Nanobody design against thiamine biosynthesis protein ThiS

Target, ThiS from Eubacteriales: MICINGEMKEGYDEKSLAYMIEQEGFNISRIATEINGEIISKKQYNETILHSGDSIEVVSFVGGG

Starting nanobody, numbered sequentially along the chain: QVQLVESGGGLVQAGGSLRLSCAASGRIDGVRSTAWFRQAPGKEREFVAAVSRRGLTVYADSVKGRFTISRDNAKNTVFLQMNSLKPEDTAVYYCAAIKTLNNVDALSSVSYWGQGTQVTVSS

Predicted starting complex, target first:
């Protein structure tokens, strides 16, 4: 299990961050993401792999930022 | 209830700098992000910058590269460092507490507002 914005989620162990963002319905152009306190750049989303026990925060915004 | 107290506003020449502070107190456990908004006379209140409790930052395009938002979790205080100020930055700046990480730049996402602090940039 991983934790996304304080909610425990199954099915993301050994999946990419990009996969999780798509499945959770986030708009990749309108978010900022960190894993376990480390900010992850959008360039790294496809190559960043999630592991059991990861804590992820996704901040979303409507406009340009 | 969450109480937000802004400070640090004032009058400054164009090209100058100011640092705003927002001290939070009360039941802050539910606050997931803190933002600065601003409102110029005759305009709608607009997003400036936000920081999550864990340090993620988001900026409006108009201030990116000039303003820096940060937080001191030990003091429950959020700062806005404003550099290279322009006359168009003149506004009342409001601290905002947001209980979610979603749509942090939207007025509808704000749960608590501070009283505002005036920033005036003269040319």
């Amino acid at each position: 299990m991983i934790c996304i914005n304080g909610e425990m989620k199954e099915g993301y162990d050994e999946k990419s961050l990009a996969y999780m963002i798509e499945q959770e319905g986030f708009n990749i152009s309108r978010i900022a993401t960190e894993i376990n306190g480390e900010i992850i750049s959008k360039k790294q989303y496809n190559e960043t792999i999630l592991h059991s026990g990861d804590s992820i925060e996704v901040v979303s915004f409507v406009g340009g930022g | 209830q969450v109480q937000l107290v802004e400070s640090g506003g004032g009058l400054v020449q164009a090209g100058g700098s100011l640092r705003l502070s927002c001290a939070a107190s009360g039941r802050i456990d539910g606050v997931r992000s803190t933002a600065w908004f601003r409102q110029a006379p005759g305009k709608e209140r607009e997003f400036v910058a936000a920081v999550s409790r864990r340090g993620l930052t988001v900026y409006a395009d108009s201030v990116k590269g000039r303003f820096t938002i940060s937080r001191d979790n030990a003091k429950n205080t959020v700062f806005l460092q404003m550099n290279s100020l322009k006359p168009e930055d003149t506004a009342v700046y409001y601290c905002a507490a947001i209980k979610t990480l979603n749509n942090v730049d939207a007025l509808s996402s704000v749960s608590y507002w501070g009283q505002g602090t005036q920033v005036t940039v003269s040319s």

All structures and binding changes described here are computational predictions, not experimental observations.

Trial 1. The R54L/V58L/N103L variant is built from the starting design, the first reference. It is predicted to be a much weaker binder. In the reference, CDR2 Arg54 forms salt bridges with target Glu34 and Glu57 and hydrogen bonds with target Ser55. Binder Val58 rests against target Phe61, and CDR3 Asn103 hydrogen-bonds through its backbone to target Ser60. Leucine cannot pair with acidic residues, a plausible cost at position 54, but the variant cannot be placed reliably and the three effects are inseparable.

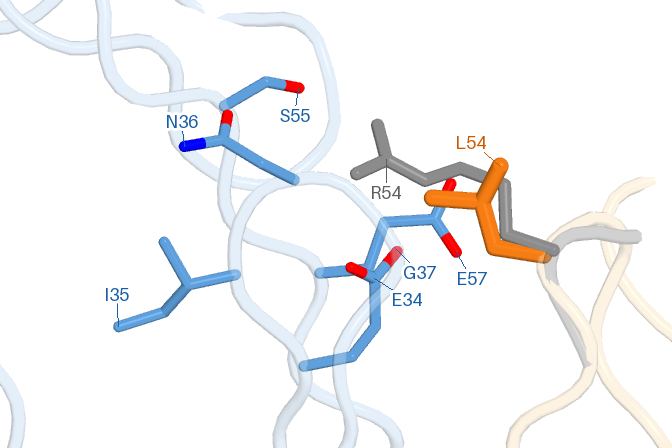
R54L overlaid on the reference pose near target Glu34, Ser55 and Glu57, with the old side chain gray, the new one orange and target residues blue. The close-ups each come from a single predicted structure, whose polar contacts are dashed; the text goes by what most predictions agree on, which may be fewer bonds.

Trial 2. The predicted effect of N102E on binding is neutral. Asn102, in CDR3, only grazes target Ser60, whereas the longer glutamate hydrogen-bonds to target Asn5 and lies against target Phe26. The added contacts bring no clear gain, perhaps because taking a carboxylate partly out of water offsets them. The reference is unchanged.

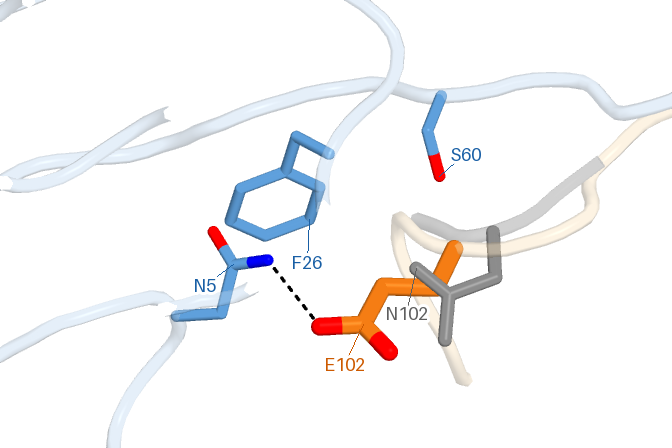
N102E with target Asn5, Phe26 and Ser60.

Trial 3. Together, R54L, L101I and D105Y are expected to lower affinity sharply. Beyond the charge pairs at position 54, this set alters two CDR3 contacts. Leu101 sits against target Asn5, Glu57 and Val59, while Asp105 touches target Phe61 and Val62 and hydrogen-bonds to the backbone of Val62 and Gly63. Tyrosine is unlikely to reproduce the bonds of that short carboxylate. No dependable binding mode emerges. R54L is common to both large losses so far, but is never tested alone.

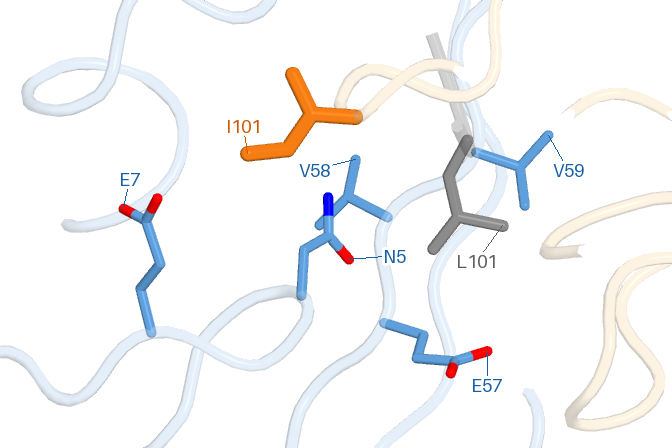
L101I overlaid on the reference pose, with target Asn5, Glu57 and Val59.

Trial 4. With L101I alone, modelled affinity decreases. Binder Leu101 combines side-chain packing around target Val59 with a backbone hydrogen bond to target Ser60. Isoleucine has the same size and similar hydrophobicity, so the site appears sensitive to shape, although the variant's placement is too uncertain to show what is disturbed. The loss is smaller than in trial 3, suggesting that R54L, D105Y or both added to it there.

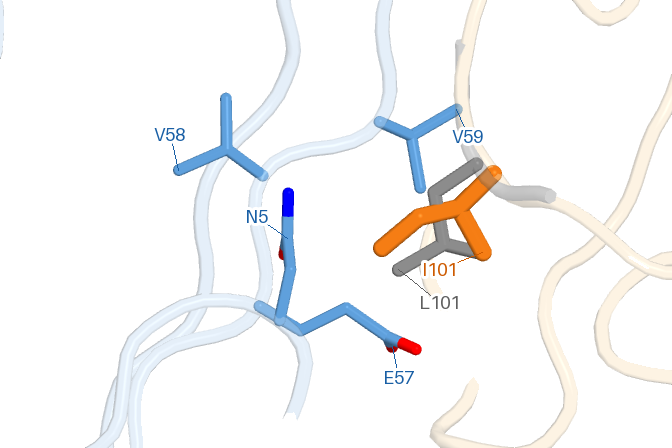
L101I with target Asn5, Glu57, Val58 and Val59.

Trial 5. Relative to the reference, T57L/N103M/V104S is predicted to strongly disfavor complex formation. Binder Thr57 has only marginal contact with target Ala32. Binder Asn103 and Val104 both make backbone hydrogen bonds with target Ser60, and Val104 also covers target Val59. Serine would leave that nonpolar surface less protected and might loosen the adjacent backbone pairing. This remains an inference, with three changes and no well-defined complex.

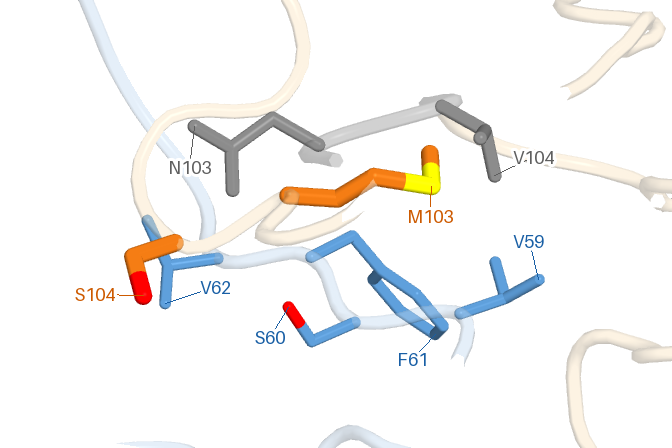
N103M and V104S with target Val59, Ser60, Phe61 and Val62.

Trial 6. The R54K/Y59H/N102E variant is built from the reference and is predicted to be the stronger binder. Lys54 keeps the salt bridges with target Glu34 and Glu57 while giving up the hydrogen bonds to Ser55, which therefore seem dispensable. Binder position 59 remains peripheral, trading a light touch on target Gly65 for one on Phe61. Glu102 again reaches target Asn5 and Phe26, and framework Asp61 gains a salt bridge with target Arg30. Since N102E was neutral alone, the gain presumably needs at least one of the other substitutions. All three are carried forward in the new reference.

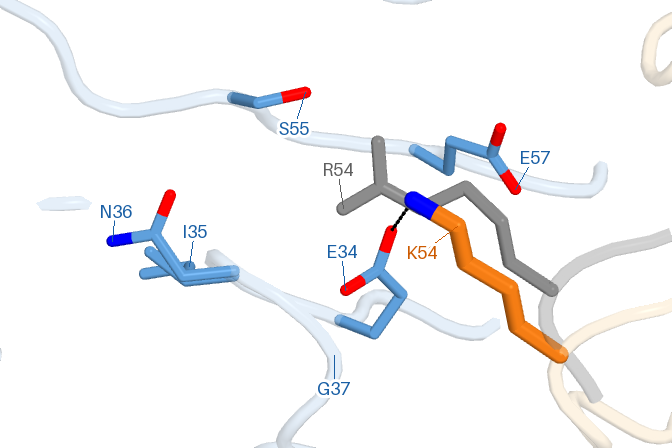
R54K with target Glu34, Ser55 and Glu57.

Trial 7. The computed effect of G55S/L56Y/D105P on binding is strongly negative. Binder Gly55 lies at the edge of target Ile39, and Leu56 nestles among target Ala32, Thr33, Glu34, Ile39, Glu57 and Val59. Tyrosine may be too large for that space, serine restricts a flexible loop position, and proline removes the carboxylate with which Asp105 holds the target backbone. Any of these could matter, and the model settles on no orientation that would distinguish them.

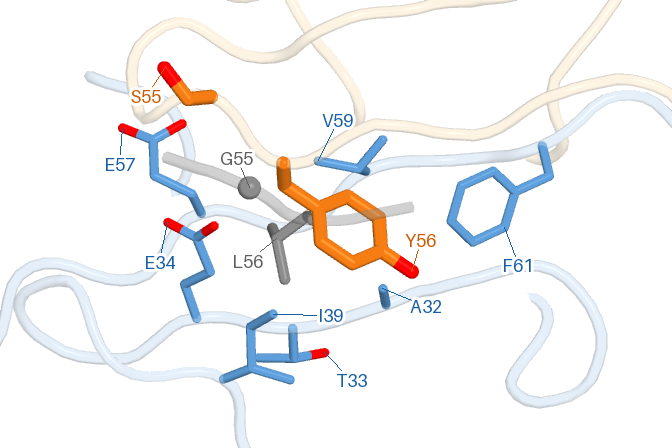
L56Y and G55S with target Ala32, Glu34, Ile39 and Val59.

Trial 8. Together, L56A, T57D and L101V are expected to leave affinity about intact. Binder Ala56 retains contact with target Ala32 and Glu34 and adds a backbone hydrogen bond to Glu34, while Asp57, like threonine, only brushes Ala32. Binder Val101 keeps target Val59 and the backbone bond to Ser60, but no longer reaches Asn5 or Glu57. Binder Lys54 loses both salt bridges, while binder Ser52 and Lys64 gain hydrogen bonds to target Glu34 and the Ser29 backbone, respectively. The new bonds may compensate for the lost contacts. Valine branches at the same carbon as isoleucine, so branching alone is unlikely to explain trial 4. The reference stays.

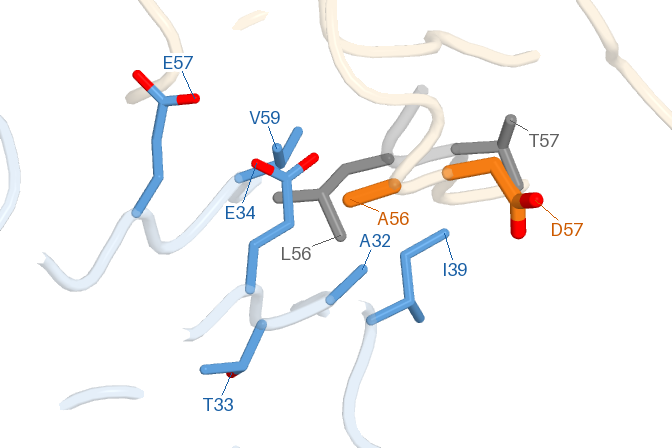
L56A and T57D with target Ala32, Glu34, Ile39 and Val59.

Trial 9. With L101S, predicted affinity decreases steeply, and the complex is no longer well defined. Serine could in principle keep the backbone bond to target Ser60, but it offers little nonpolar surface to target Val59. Taken with the milder loss for isoleucine and the tolerance of valine in trial 8, this suggests that binder position 101 needs a hydrophobic side chain that also fits.

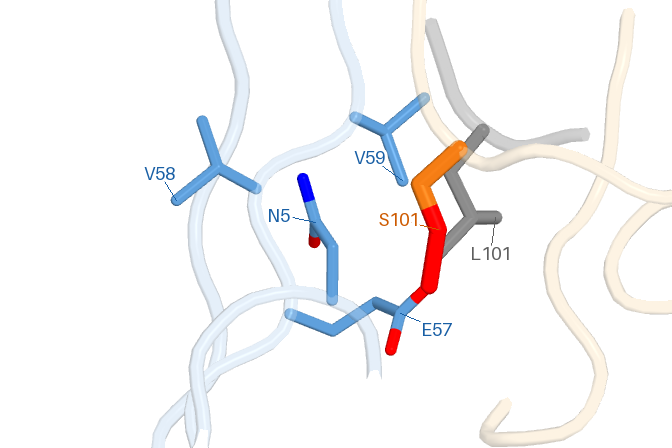
L101S with target Asn5, Glu57, Val58 and Val59.

Trial 10. Relative to the reference, A106R is predicted to favor complex formation. CDR3 Ala106 has no persistent contact with the target, whereas arginine reaches target Val62, and binder Asn103 regains the contact with Val62 that it had in the starting design. No new salt bridge appears, so the benefit probably comes from arginine's long aliphatic stem covering the valine. This variant becomes the reference.

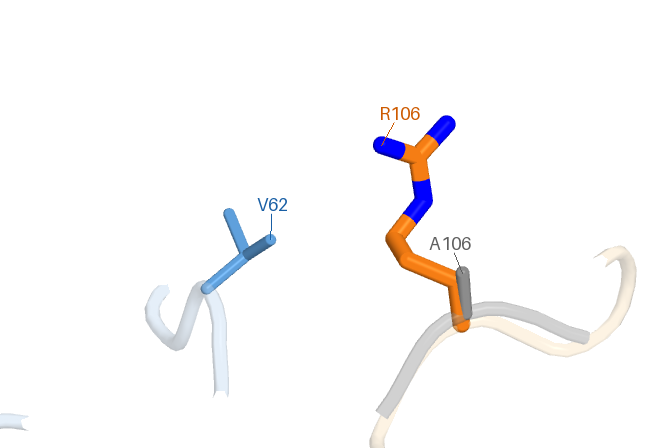
A106R with target Val62.

Trial 11. The S109N variant is built from the reference and is the stronger binder in the model. Neither serine nor asparagine at this CDR3 position makes lasting contact with the target, so the contacts do not explain the gain. An influence on loop conformation is possible. S109N is carried forward into the reference.

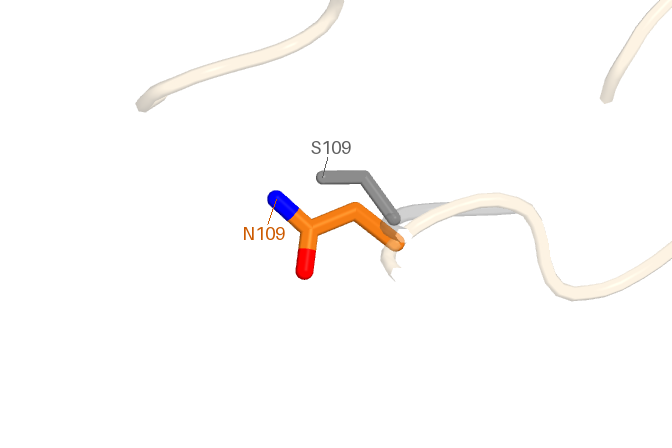
S109N, with no target residue near enough to be drawn.

Trial 12. The predicted effect of V58T/L101F/N103G on binding is strongly negative. In the current reference, binder Val58 meets target Ile31, Val59 and Phe61, a nonpolar patch poorly suited to threonine's hydroxyl. Phenylalanine adds bulk at the shape-sensitive position 101, and glycine may make the backbone that pairs with target Ser60 too flexible. The variant's position on the target is unresolved, and no single substitution can be held responsible.

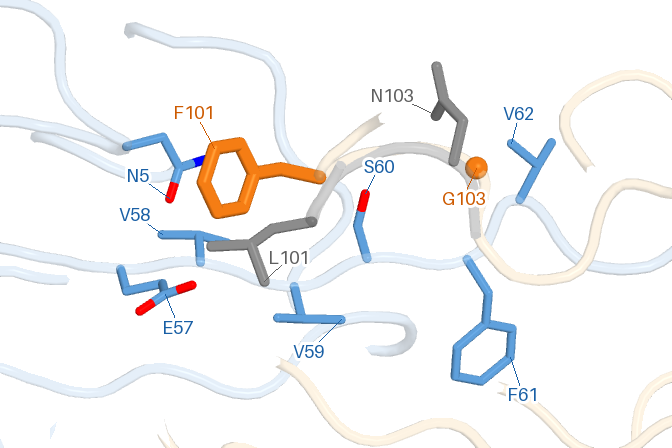
L101F and N103G with target Asn5, Glu57, Val59, Ser60 and Val62.

Trial 13. R106L in the binder is expected to preserve affinity. Leucine lies against target Val62 just as arginine does. This supports the reading of trial 10 that position 106 needs enough nonpolar reach to meet the valine, with charge being optional. The reference keeps Arg106.

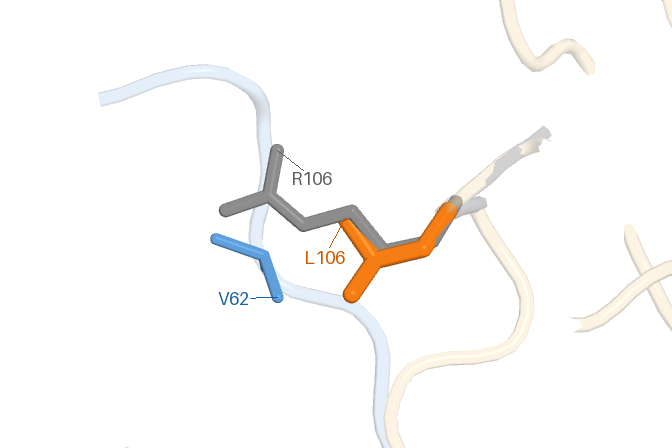
R106L with target Val62.

Trial 14. For the K54R/E102D/R106L variant, computed affinity decreases greatly. Arginine preserves the charge that binder Lys54 presents to target Glu34 and Glu57, and aspartate preserves that of binder Glu102 but may fall short of target Asn5 and Phe26. Yet Arg54 and the short Asn102 both served in the starting design, and R106L was neutral alone. The loss may therefore depend on the combination or on the changed background. With no trustworthy placement, the contacts cannot settle this.

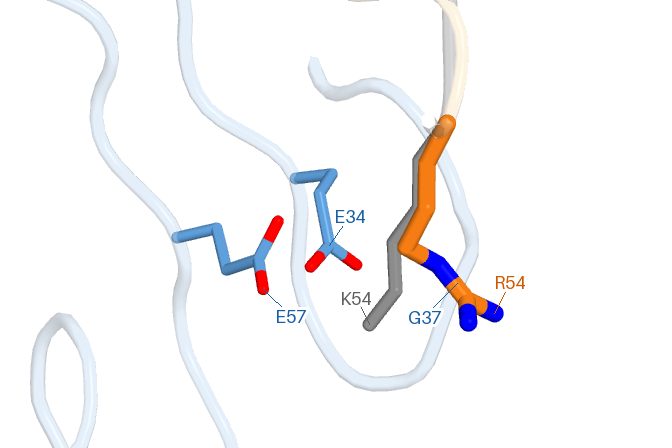
K54R overlaid on the reference pose, with target Glu34, Gly37 and Glu57.

Trial 15. Relative to the reference, R32Y/S52G/L56F is predicted to heavily disfavor complex formation. Tyrosine removes the charge behind the salt bridge from CDR1 Arg32 to target Glu57. Glycine removes binder Ser52's small side chain at the edge of target Val59, and phenylalanine introduces a rigid ring into the close surroundings of binder Leu56. The binding mode is uncertain. Both aromatic replacements at position 56 accompany large losses, consistent with crowding, though neither is isolated.

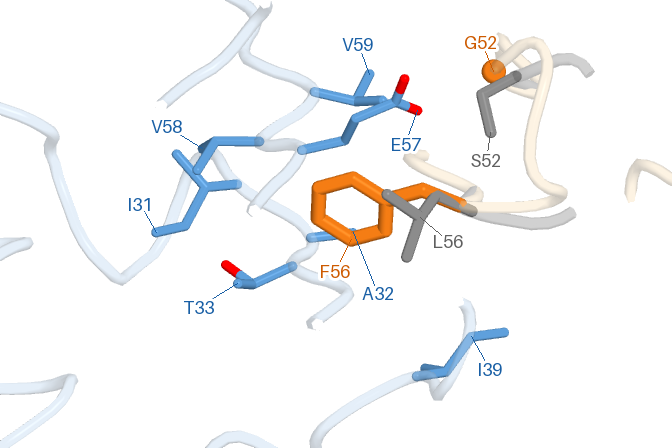
L56F and S52G overlaid on the reference pose, with target Ala32, Ile39, Glu57 and Val59.

Trial 16. The S52R/K54R/V58T variant is built from the reference and is predicted to be a far weaker binder. Arginine at binder position 52 puts a long, charged side chain where serine just reaches target Val59, and threonine again brings a hydroxyl to the nonpolar patch around target Phe61. K54R and V58T have each appeared in an earlier large loss, always with other changes. The model finds no convincing arrangement, leaving the cause open.

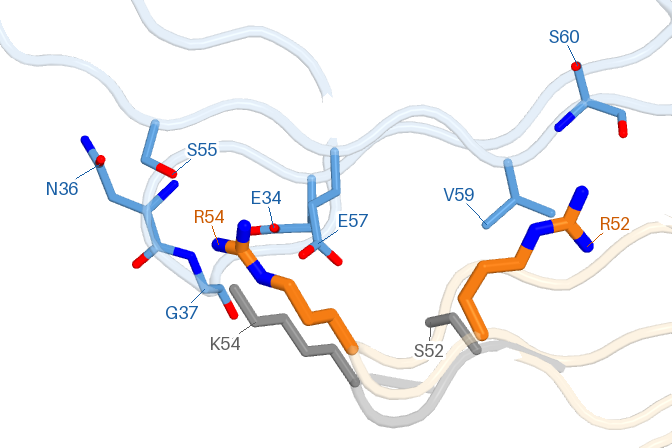
K54R and S52R overlaid on the reference pose, with target Glu34, Glu57 and Val59.

Trial 17. The modelled effect of S52Y on binding is strongly negative. Tyrosine makes fuller contact than serine, pressing against target Glu57 and Val59, but binder Lys54 loses its salt bridge with target Glu34. The ring probably shifts CDR2 out of its preferred position. That bridge was also lost in trial 8 without a net penalty, so crowding or the lack of compensating bonds may matter as well. The reference is retained.

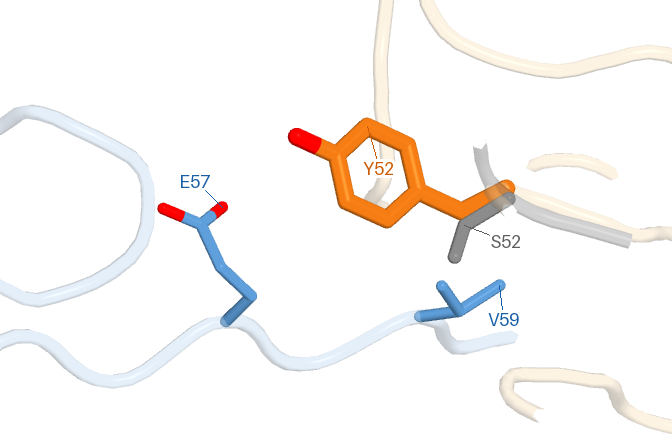
S52Y with target Glu57 and Val59.

The best design overall is the reference from trial 11, carrying R54K, Y59H, N102E, A106R and S109N. It is predicted to bind much more strongly than the starting nanobody, with moderate confidence in the modelled interface.

Final sequence: QVQLVESGGGLVQAGGSLRLSCAASGRIDGVRSTAWFRQAPGKEREFVAAVSRKGLTVHADSVKGRFTISRDNAKNTVFLQMNSLKPEDTAVYYCAAIKTLENVDRLSNVSYWGQGTQVTVSS

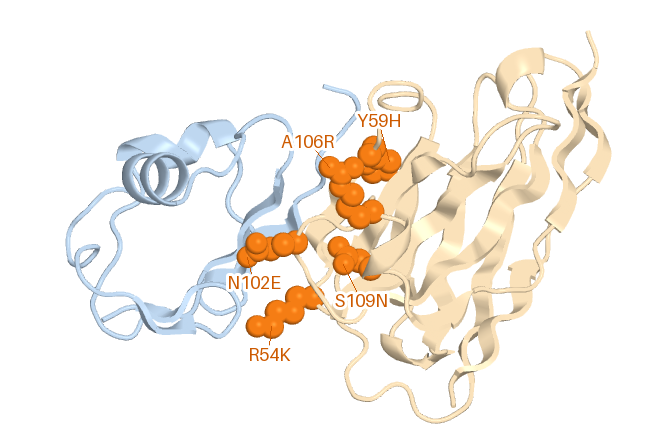
The final complex, with the target pale blue, the binder pale orange and side chains that differ from the start shown as orange spheres.

The predictions favor a binder whose CDR3 backbone, at positions 101, 103 and 104, pairs with target Ser60, with nonpolar side chains covering the target's neighboring Val59, Phe61 and Val62. Leucine suits binder position 101, valine occupies 58 and 104, and either arginine or leucine serves at 106. Binder Leu56 fills the space among target Ala32, Ile39 and Val59, although smaller aliphatic residues at 56 and 101 are tolerated in one combination. Around this core, the favored design matches charges, with binder Lys54 facing target Glu34 and Glu57, binder Arg32 facing Glu57, and binder Asp61 facing Arg30. Binder Asp105 holds the target backbone at Val62 and Gly63, and binder Asn109 helps without direct contact.

The clearest things to avoid, according to single substitutions, are serine or isoleucine at binder position 101 and tyrosine at 52. Aromatic residues at 56, polar residues at 58 or 104, leucine at 54, and replacement of Arg32, Asn103 or Asp105 also appear unfavorable in the predictions, but only on the evidence of combined substitutions.